# Binding an NGF domain-containing protein with a helical minibinder

The covered surface comprised a hydrophobic helix, an adjoining patch of strands and several polar loops. It belonged to an NGF domain-containing protein from Panagrolaimidae, possibly represented here by one domain. All structures and binding effects were computed, and none was measured.

Target: MTSTQCAIVVLSFALAGFGFPSADYRSFGQQSKEKVDACDQVAAWEEVTEARNVNGDIVRVAQNQESGPQIFYTVRCNSVGEMPCRGIQASISSRCETRLNAMAAIVEDETRSNGLRWDMIMVPGQCVCAEFLNNTLSIS

Starting binder: MTEFEKQLKRMREKYPKYAKPPYINFMWLLALYLAENFPEKSEEEKDKIVKKAIKIAEKEVKRRQQ

Structure prediction before any mutation:
């Protein structure tokens, strides 16, 4: 029996496990005016060897040289530090921030029969504009 | 060689298109799922599961690309 339950479980893994580029690469802004992103970002397929999981624990991401590594689609802000967002009034404090997303991964676990378990690890997943809307930051 | 390693290697060899982005983590998850839940099934039975899972994954990948 390759039951509906197997399909549901696999679909759940697929939905959780796809580090996948969002948005197509087409230029959507050409019909009315040129679009620019508020933040510059860089996307890459990366090997990850160690990460923090959603519970805050450091886990070792499983590697298998014979069968190939696990790789993840990562998205980070293109700059070091806190660059301001484009298109925000200069009087409003803002910055582009790399945010972590949870992605499914196979991690080491000595308590399991195969030495492995799946987990949700935190991986750079987007670059977003953050505005600071209170008095905790001052513009000099 | 663990059952997971056997399944991952077999799937990489038999389904090489899906041993690449964007399917790599999907294939790892599927290999572990088979190894933990169905180690006793024949390879033919496991292939039926893999083929069904691949169809689902392809539909999801196509949906996200649009």

Each round mutated the baseline, the best binder up to that point.

## Helix 1 and the central helix

Round 1 tested F4I/K9Y in helix 1. Binder Phe4 had touched target Asn114 and Leu116, with a backbone hydrogen bond to Asn114, while Lys9 formed a salt bridge with target Glu66. With both mutations, predicted binding came out stronger, and this became the baseline. Ile4 kept both neighbors without the hydrogen bond, and Tyr9 lay against target Glu66 and Ser67. New hydrogen bonds, from binder Glu5 to target Asn64 and binder Trp28 to the target Gly68 backbone, may have outweighed the losses.

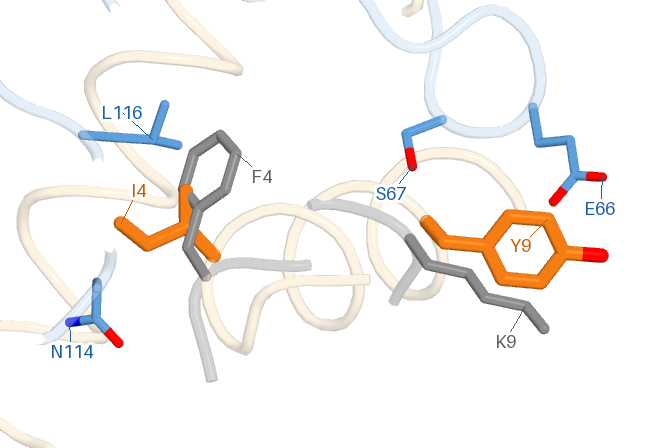
F4I/K9Y beside target Glu66, Ser67, Asn114 and Leu116, with old side chains gray, new ones orange and target residues blue. These views use one predicted model apiece and draw its polar contacts as dashes; the text follows the consensus of the predictions, so the two can differ.

Round 2 tested R12M/L29G/F38I. Binder Arg12 had hydrogen-bonded to the target Glu66 backbone, Leu29 in helix 2 contacted target Leu11, Phe18, Ile106 and Trp118, and loop residue Phe38 met target Ser3 and Ala7. The variant performed far worse in prediction and could not be placed reliably. Glycine may have emptied a hydrophobic contact and weakened the helix.

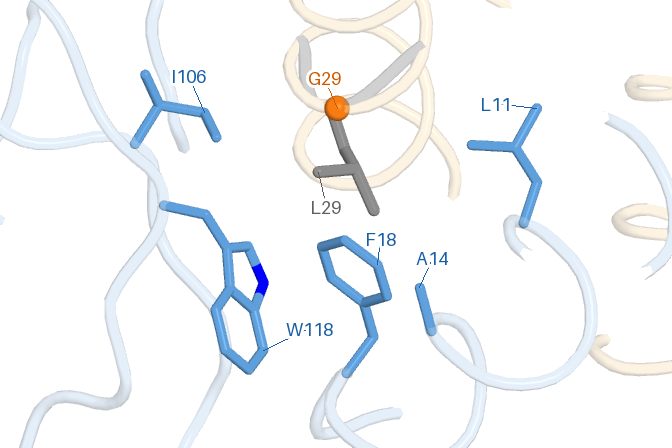
L29G, overlaid on the earlier pose, near target Leu11, Phe18, Ile106 and Trp118.

Round 3 tested L30I/I49Q. Binder Leu30 had touched target Leu11, and Ile49 in helix 3 touched target Thr4. Introducing the pair sharply lowered predicted affinity. Neither replacement held a consistent contact, and binder Leu29 lost target Trp118. Branching near the backbone or added polarity may have disturbed helix packing.

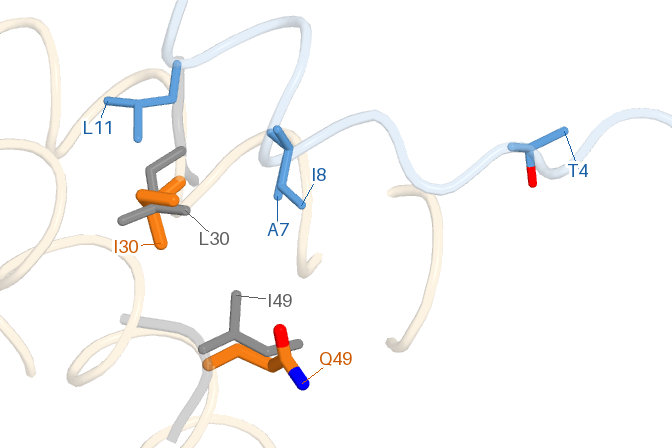
L30I/I49Q near target Thr4, Ala7, Ile8 and Leu11.

Round 4 tested L8V/F26M. Binder Leu8 had met target Ser67, while Phe26 in helix 2 rested against target Leu11, Leu15 and Phe18. Modelled binding came out much weaker. Val8 retained its contact, but Met26 only grazed target Ala14, suggesting that a flexible chain replaced the broad ring poorly.

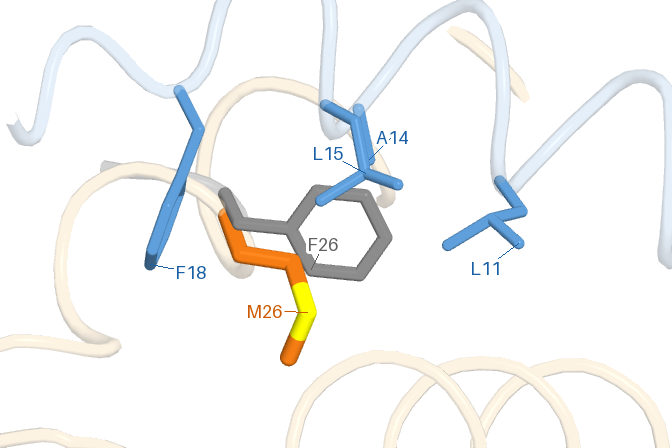
F26M beside target Leu11, Ala14, Leu15 and Phe18.

## The flanking loops and the target helix

Round 5 tested R12Y/F38M, replacing the binder arginine bonded to the target Glu66 backbone and the ring against target Ser3 and Ala7. The variant was predicted to perform far worse than the baseline. Its placement was uncertain, so contacts could not explain the decline.

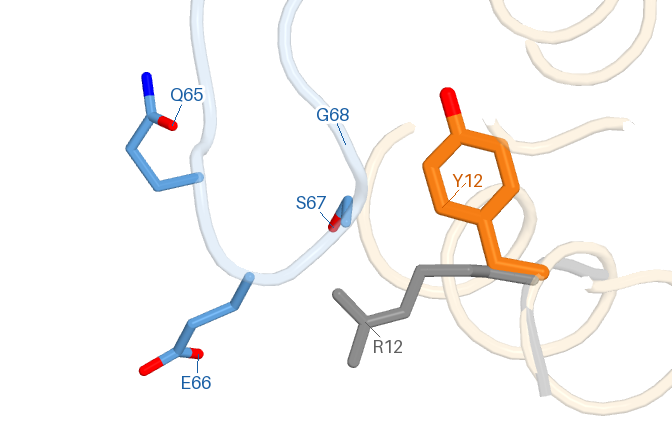
R12Y, overlaid on the earlier pose, near target Gln65, Glu66, Ser67 and Gly68.

Round 6 tested I4K/F38H. Binder Ile4 had contacted target Asn114 and Leu116, and Phe38 target Ser3 and Ala7. These mutations greatly reduced computed affinity and left no dependable pose. Both added polarity, plausibly a cost beside nonpolar side chains.

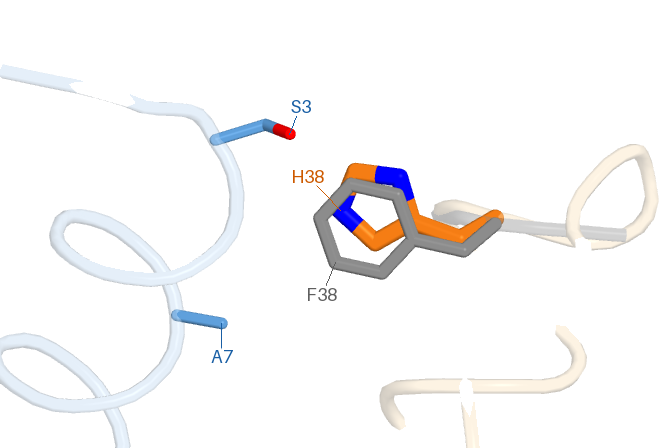
F38H, overlaid on the earlier pose, near target Ser3 and Ala7.

Round 7 tested N25M/F26D. Binder Asn25 had touched target Phe18 and Gln70 and hydrogen-bonded to the Ile71 backbone, while Phe26 covered target Leu11, Leu15 and Phe18. Predicted binding came out far weaker, with the arrangement unresolved. Methionine lacks asparagine's hydrogen-bonding amide, and aspartate probably suited the hydrophobic helix badly.

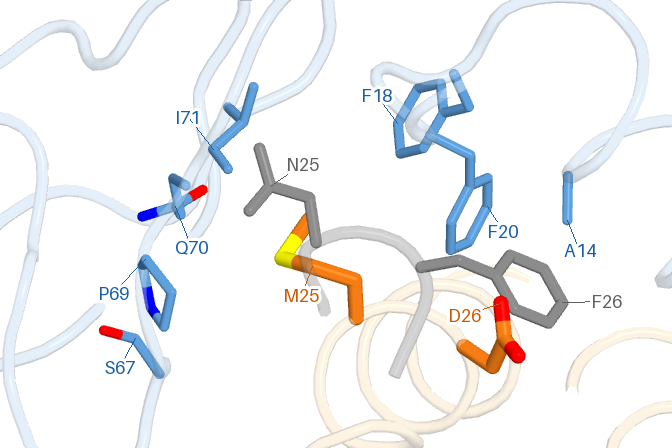
N25M/F26D near target Ala14, Phe18, Gln70 and Ile71.

Round 8 tested I4W/A35D. Binder Ile4 had lain against target Asn114 and Leu116, and Ala35 in helix 2 brushed that same asparagine. The variant fared much worse in the model and had no credible placement. Added bulk or charge may have disrupted the approach to this loop.

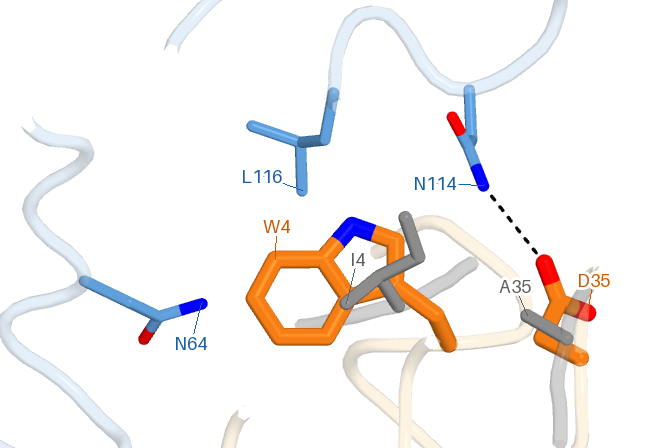
I4W/A35D near target Asn64, Asn114 and Leu116.

Round 9 tested L8V/K52D. Binder Leu8 had contacted target Ser67, and Lys52 in helix 3 target Ile8. Introducing them cut expected affinity severely and left the pose doubtful. Aspartate lacks lysine's long hydrocarbon stem, which may have mattered, although L8V had also accompanied an earlier decline.

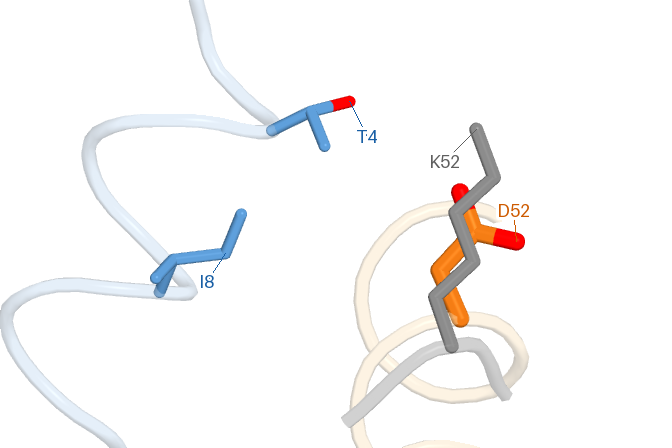
K52D near target Thr4 and Ile8.

Round 10 tested F26H/I56D/R64G. Binder Phe26 had covered target Leu11, Leu15 and Phe18, and Ile56 met target Ile8 and Ser12. Binder Arg64 touched target Phe20 and hydrogen-bonded to the Leu15 and Phe18 backbones. Computed binding came out far weaker. The binder shifted, His26 only skimmed target Phe13 and Ala14, and Asp56 and Gly64 had no lasting contacts. Together, the mutations apparently loosened the hold on the target helix.

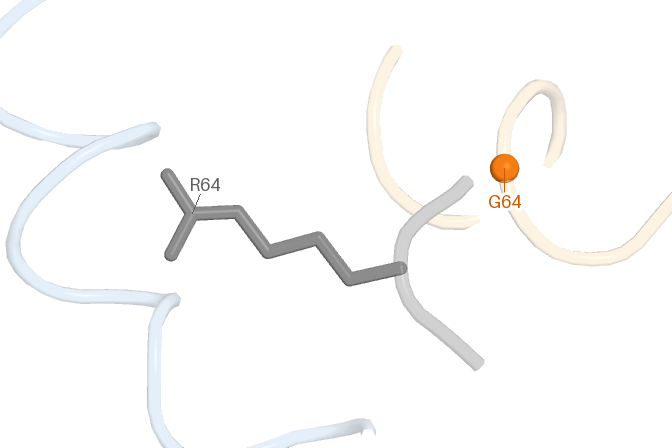
R64G, with the old binder overlaid on the new pose and no target residue near enough to draw.

## The edges of the interface

Round 11 tested L8F/Y9T. Binder Leu8 and Tyr9 had both touched target Ser67, with Tyr9 also reaching Glu66. The variant performed much worse in prediction and lacked a trustworthy pose. Crowding by phenylalanine or threonine's shorter reach could have been responsible.

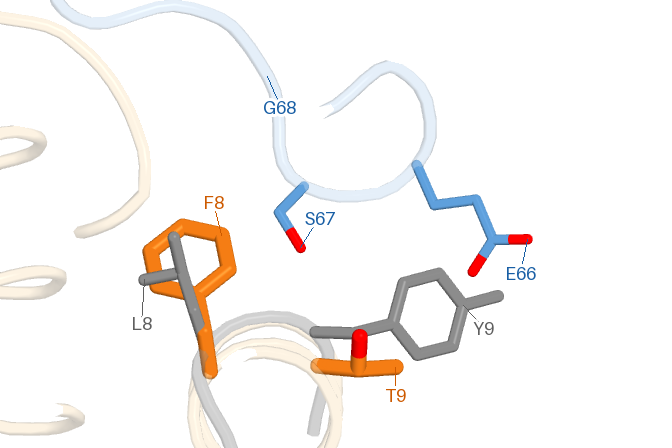
L8F/Y9T near target Glu66, Ser67 and Gly68.

Round 12 tested L8W/R64F. Binder Leu8 had met target Ser67, while Arg64 touched target Phe20 and bonded to the Leu15 and Phe18 backbones. The pair markedly lowered predicted affinity, leaving the placement unclear. Phenylalanine cannot donate arginine's side-chain hydrogen bonds, and tryptophan may have been too large.

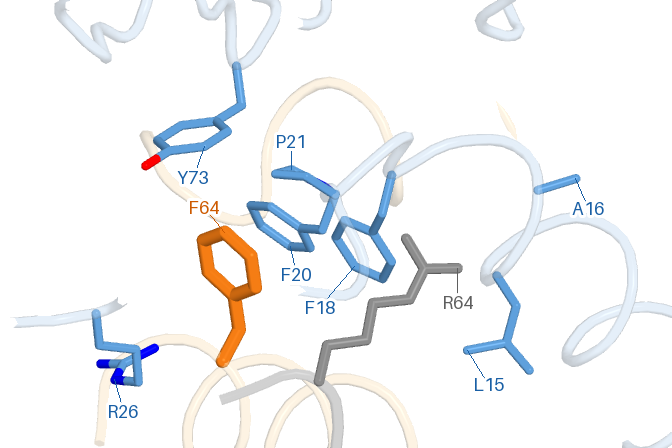
R64F near target Leu15, Phe18, Phe20 and Pro21.

Round 13 tested T2S/E40D, both in binder loops. Thr2 had brushed target Asn114 and Leu116, whereas Glu40 had no regular partner. Predicted binding came out stronger, and both mutations were carried forward. The replacements behaved like the originals, while binder Ile56 lost target Ile8 and binder Arg64 lost its bond to target Leu15. The contacts did not explain the gain.

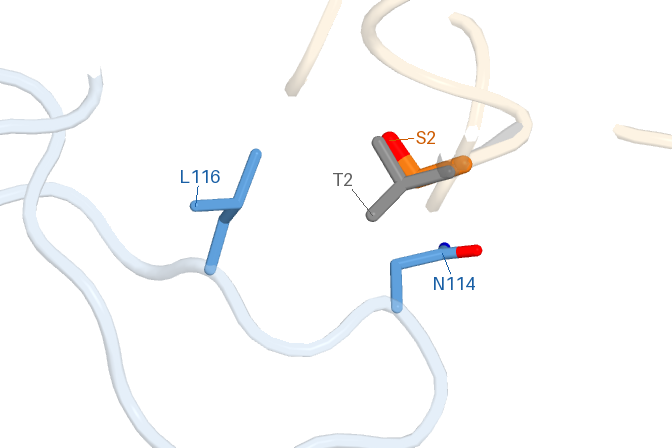
T2S beside target Asn114 and Leu116.

## The target strands and Phe18

Round 14 tested R12L/I24G/L32F. Binder Arg12 had by now only a packing contact with target Ser67, loop residue Ile24 grazed target Pro69 and Ile71, and Leu32 in helix 2 met target Ile106 and Arg117. The variant performed better in prediction and became the baseline. In a shifted pose, Leu12 kept target Ser67, Gly24 skimmed target Trp45 and Ile71, and Phe32 added target Leu116 and Trp118. Binder Asn25 gained a hydrogen bond to target Gln70, while binder Glu5 lost its bond to target Asn64. The larger ring plausibly covered the strands better, though its effect was not isolated. Arginine itself was evidently dispensable at position 12.

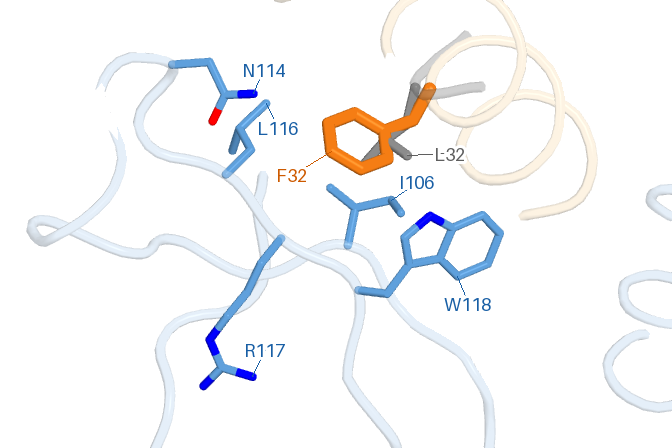
L32F beside target Ile106, Leu116, Arg117 and Trp118.

Round 15 tested L29F/E60A. Binder Leu29 had contacted target Ala104, Ala105, Ile106 and Trp118, and Glu60 in helix 3 target Phe18. Introducing them lowered modelled affinity, and the baseline was retained. Phe29 kept those partners and added target Ala14, but the pose moved and Ala60 only brushed target Leu15. Extra bulk or the lost Phe18 contact may have offset the added packing.

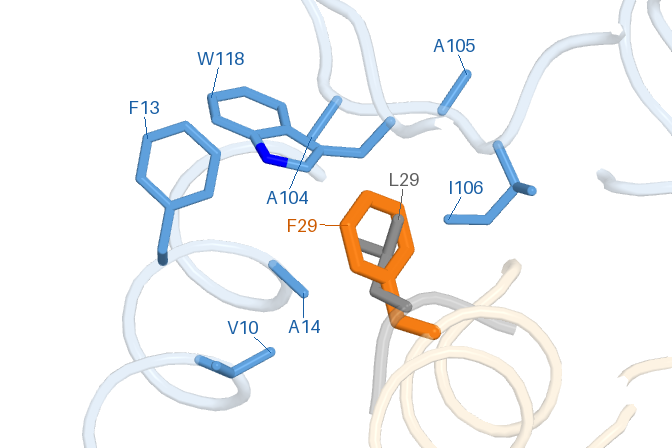
L29F among target Ala14, Ala104, Ala105, Ile106 and Trp118.

Round 16 tested Y23I/F26L. Binder Tyr23, in a loop, and Phe26 had both touched target Phe18, with Phe26 also meeting Ala14. Expected binding came out far weaker, without a reliable pose. Both replacements were hydrophobic, suggesting that aromatic shape mattered here.

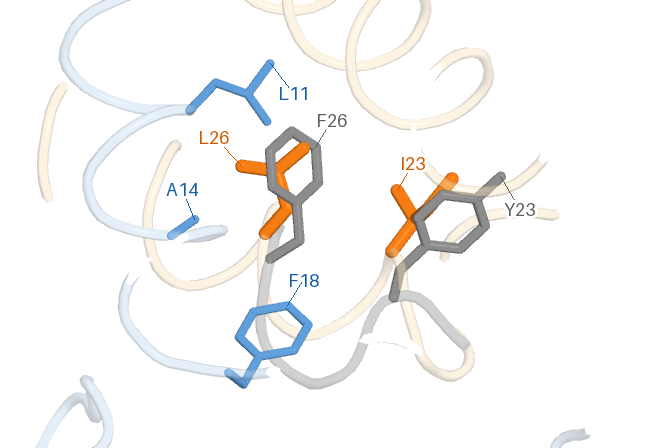
Y23I/F26L near target Leu11, Ala14 and Phe18.

Round 17 tested L8F/F32L/E60Y. Binder Leu8 had grazed target Leu116, Phe32 spanned target Ile106, Leu116, Arg117 and Trp118, and Glu60 met target Phe18. The variant performed far worse in prediction, and its position was uncertain. Leu32 had served in earlier baselines, so the two new rings may have contributed to the decline.

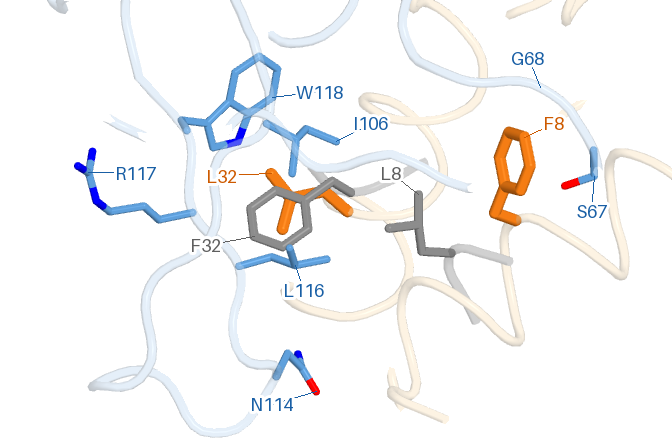
L8F/F32L near target Ser67, Ile106, Leu116 and Trp118.

## The whole interface

The best design came from round 14 and carried T2S/F4I/K9Y/R12L/I24G/L32F/E40D. Its predicted binding was far better than the starting binder's, and its interface was modelled with confidence.

Final binder: MSEIEKQLYRMLEKYPKYAKPPYGNFMWLLAFYLAENFPDKSEEEKDKIVKKAIKIAEKEVKRRQQ

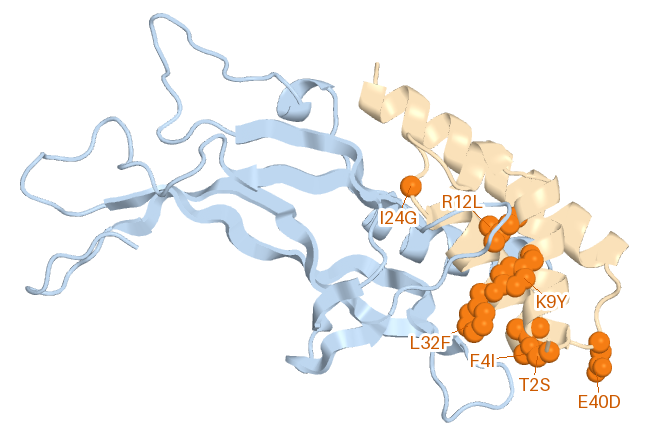
The final complex, with the target pale blue, the binder pale orange and side chains differing from the start as orange spheres.

The predictions favored a hydrophobic helix 2, with binder Trp28, a medium aliphatic Leu29 and aromatic Phe32 around target Ile106, and Tyr33 against target Trp118. Target Phe18 was best served by binder rings at 23 and 26, supported by Ala57, Glu60 and Val61. Polar contacts bordered this core: binder Asn25 hydrogen-bonded to target Gln70 and the strand backbone, Glu36 paired with target Arg112, and Arg64 reached the target Phe20 backbone. On helix 1, the favored combination was Ile4, Tyr9 and Leu12.

The predictions disfavored every variant that replaced binder Leu8, Phe26, Leu29, Phe38 or Arg64, as well as those placing aspartate against the target's hydrophobic helix. Because mutations were always tested together, these preferences remained inferences about individual positions.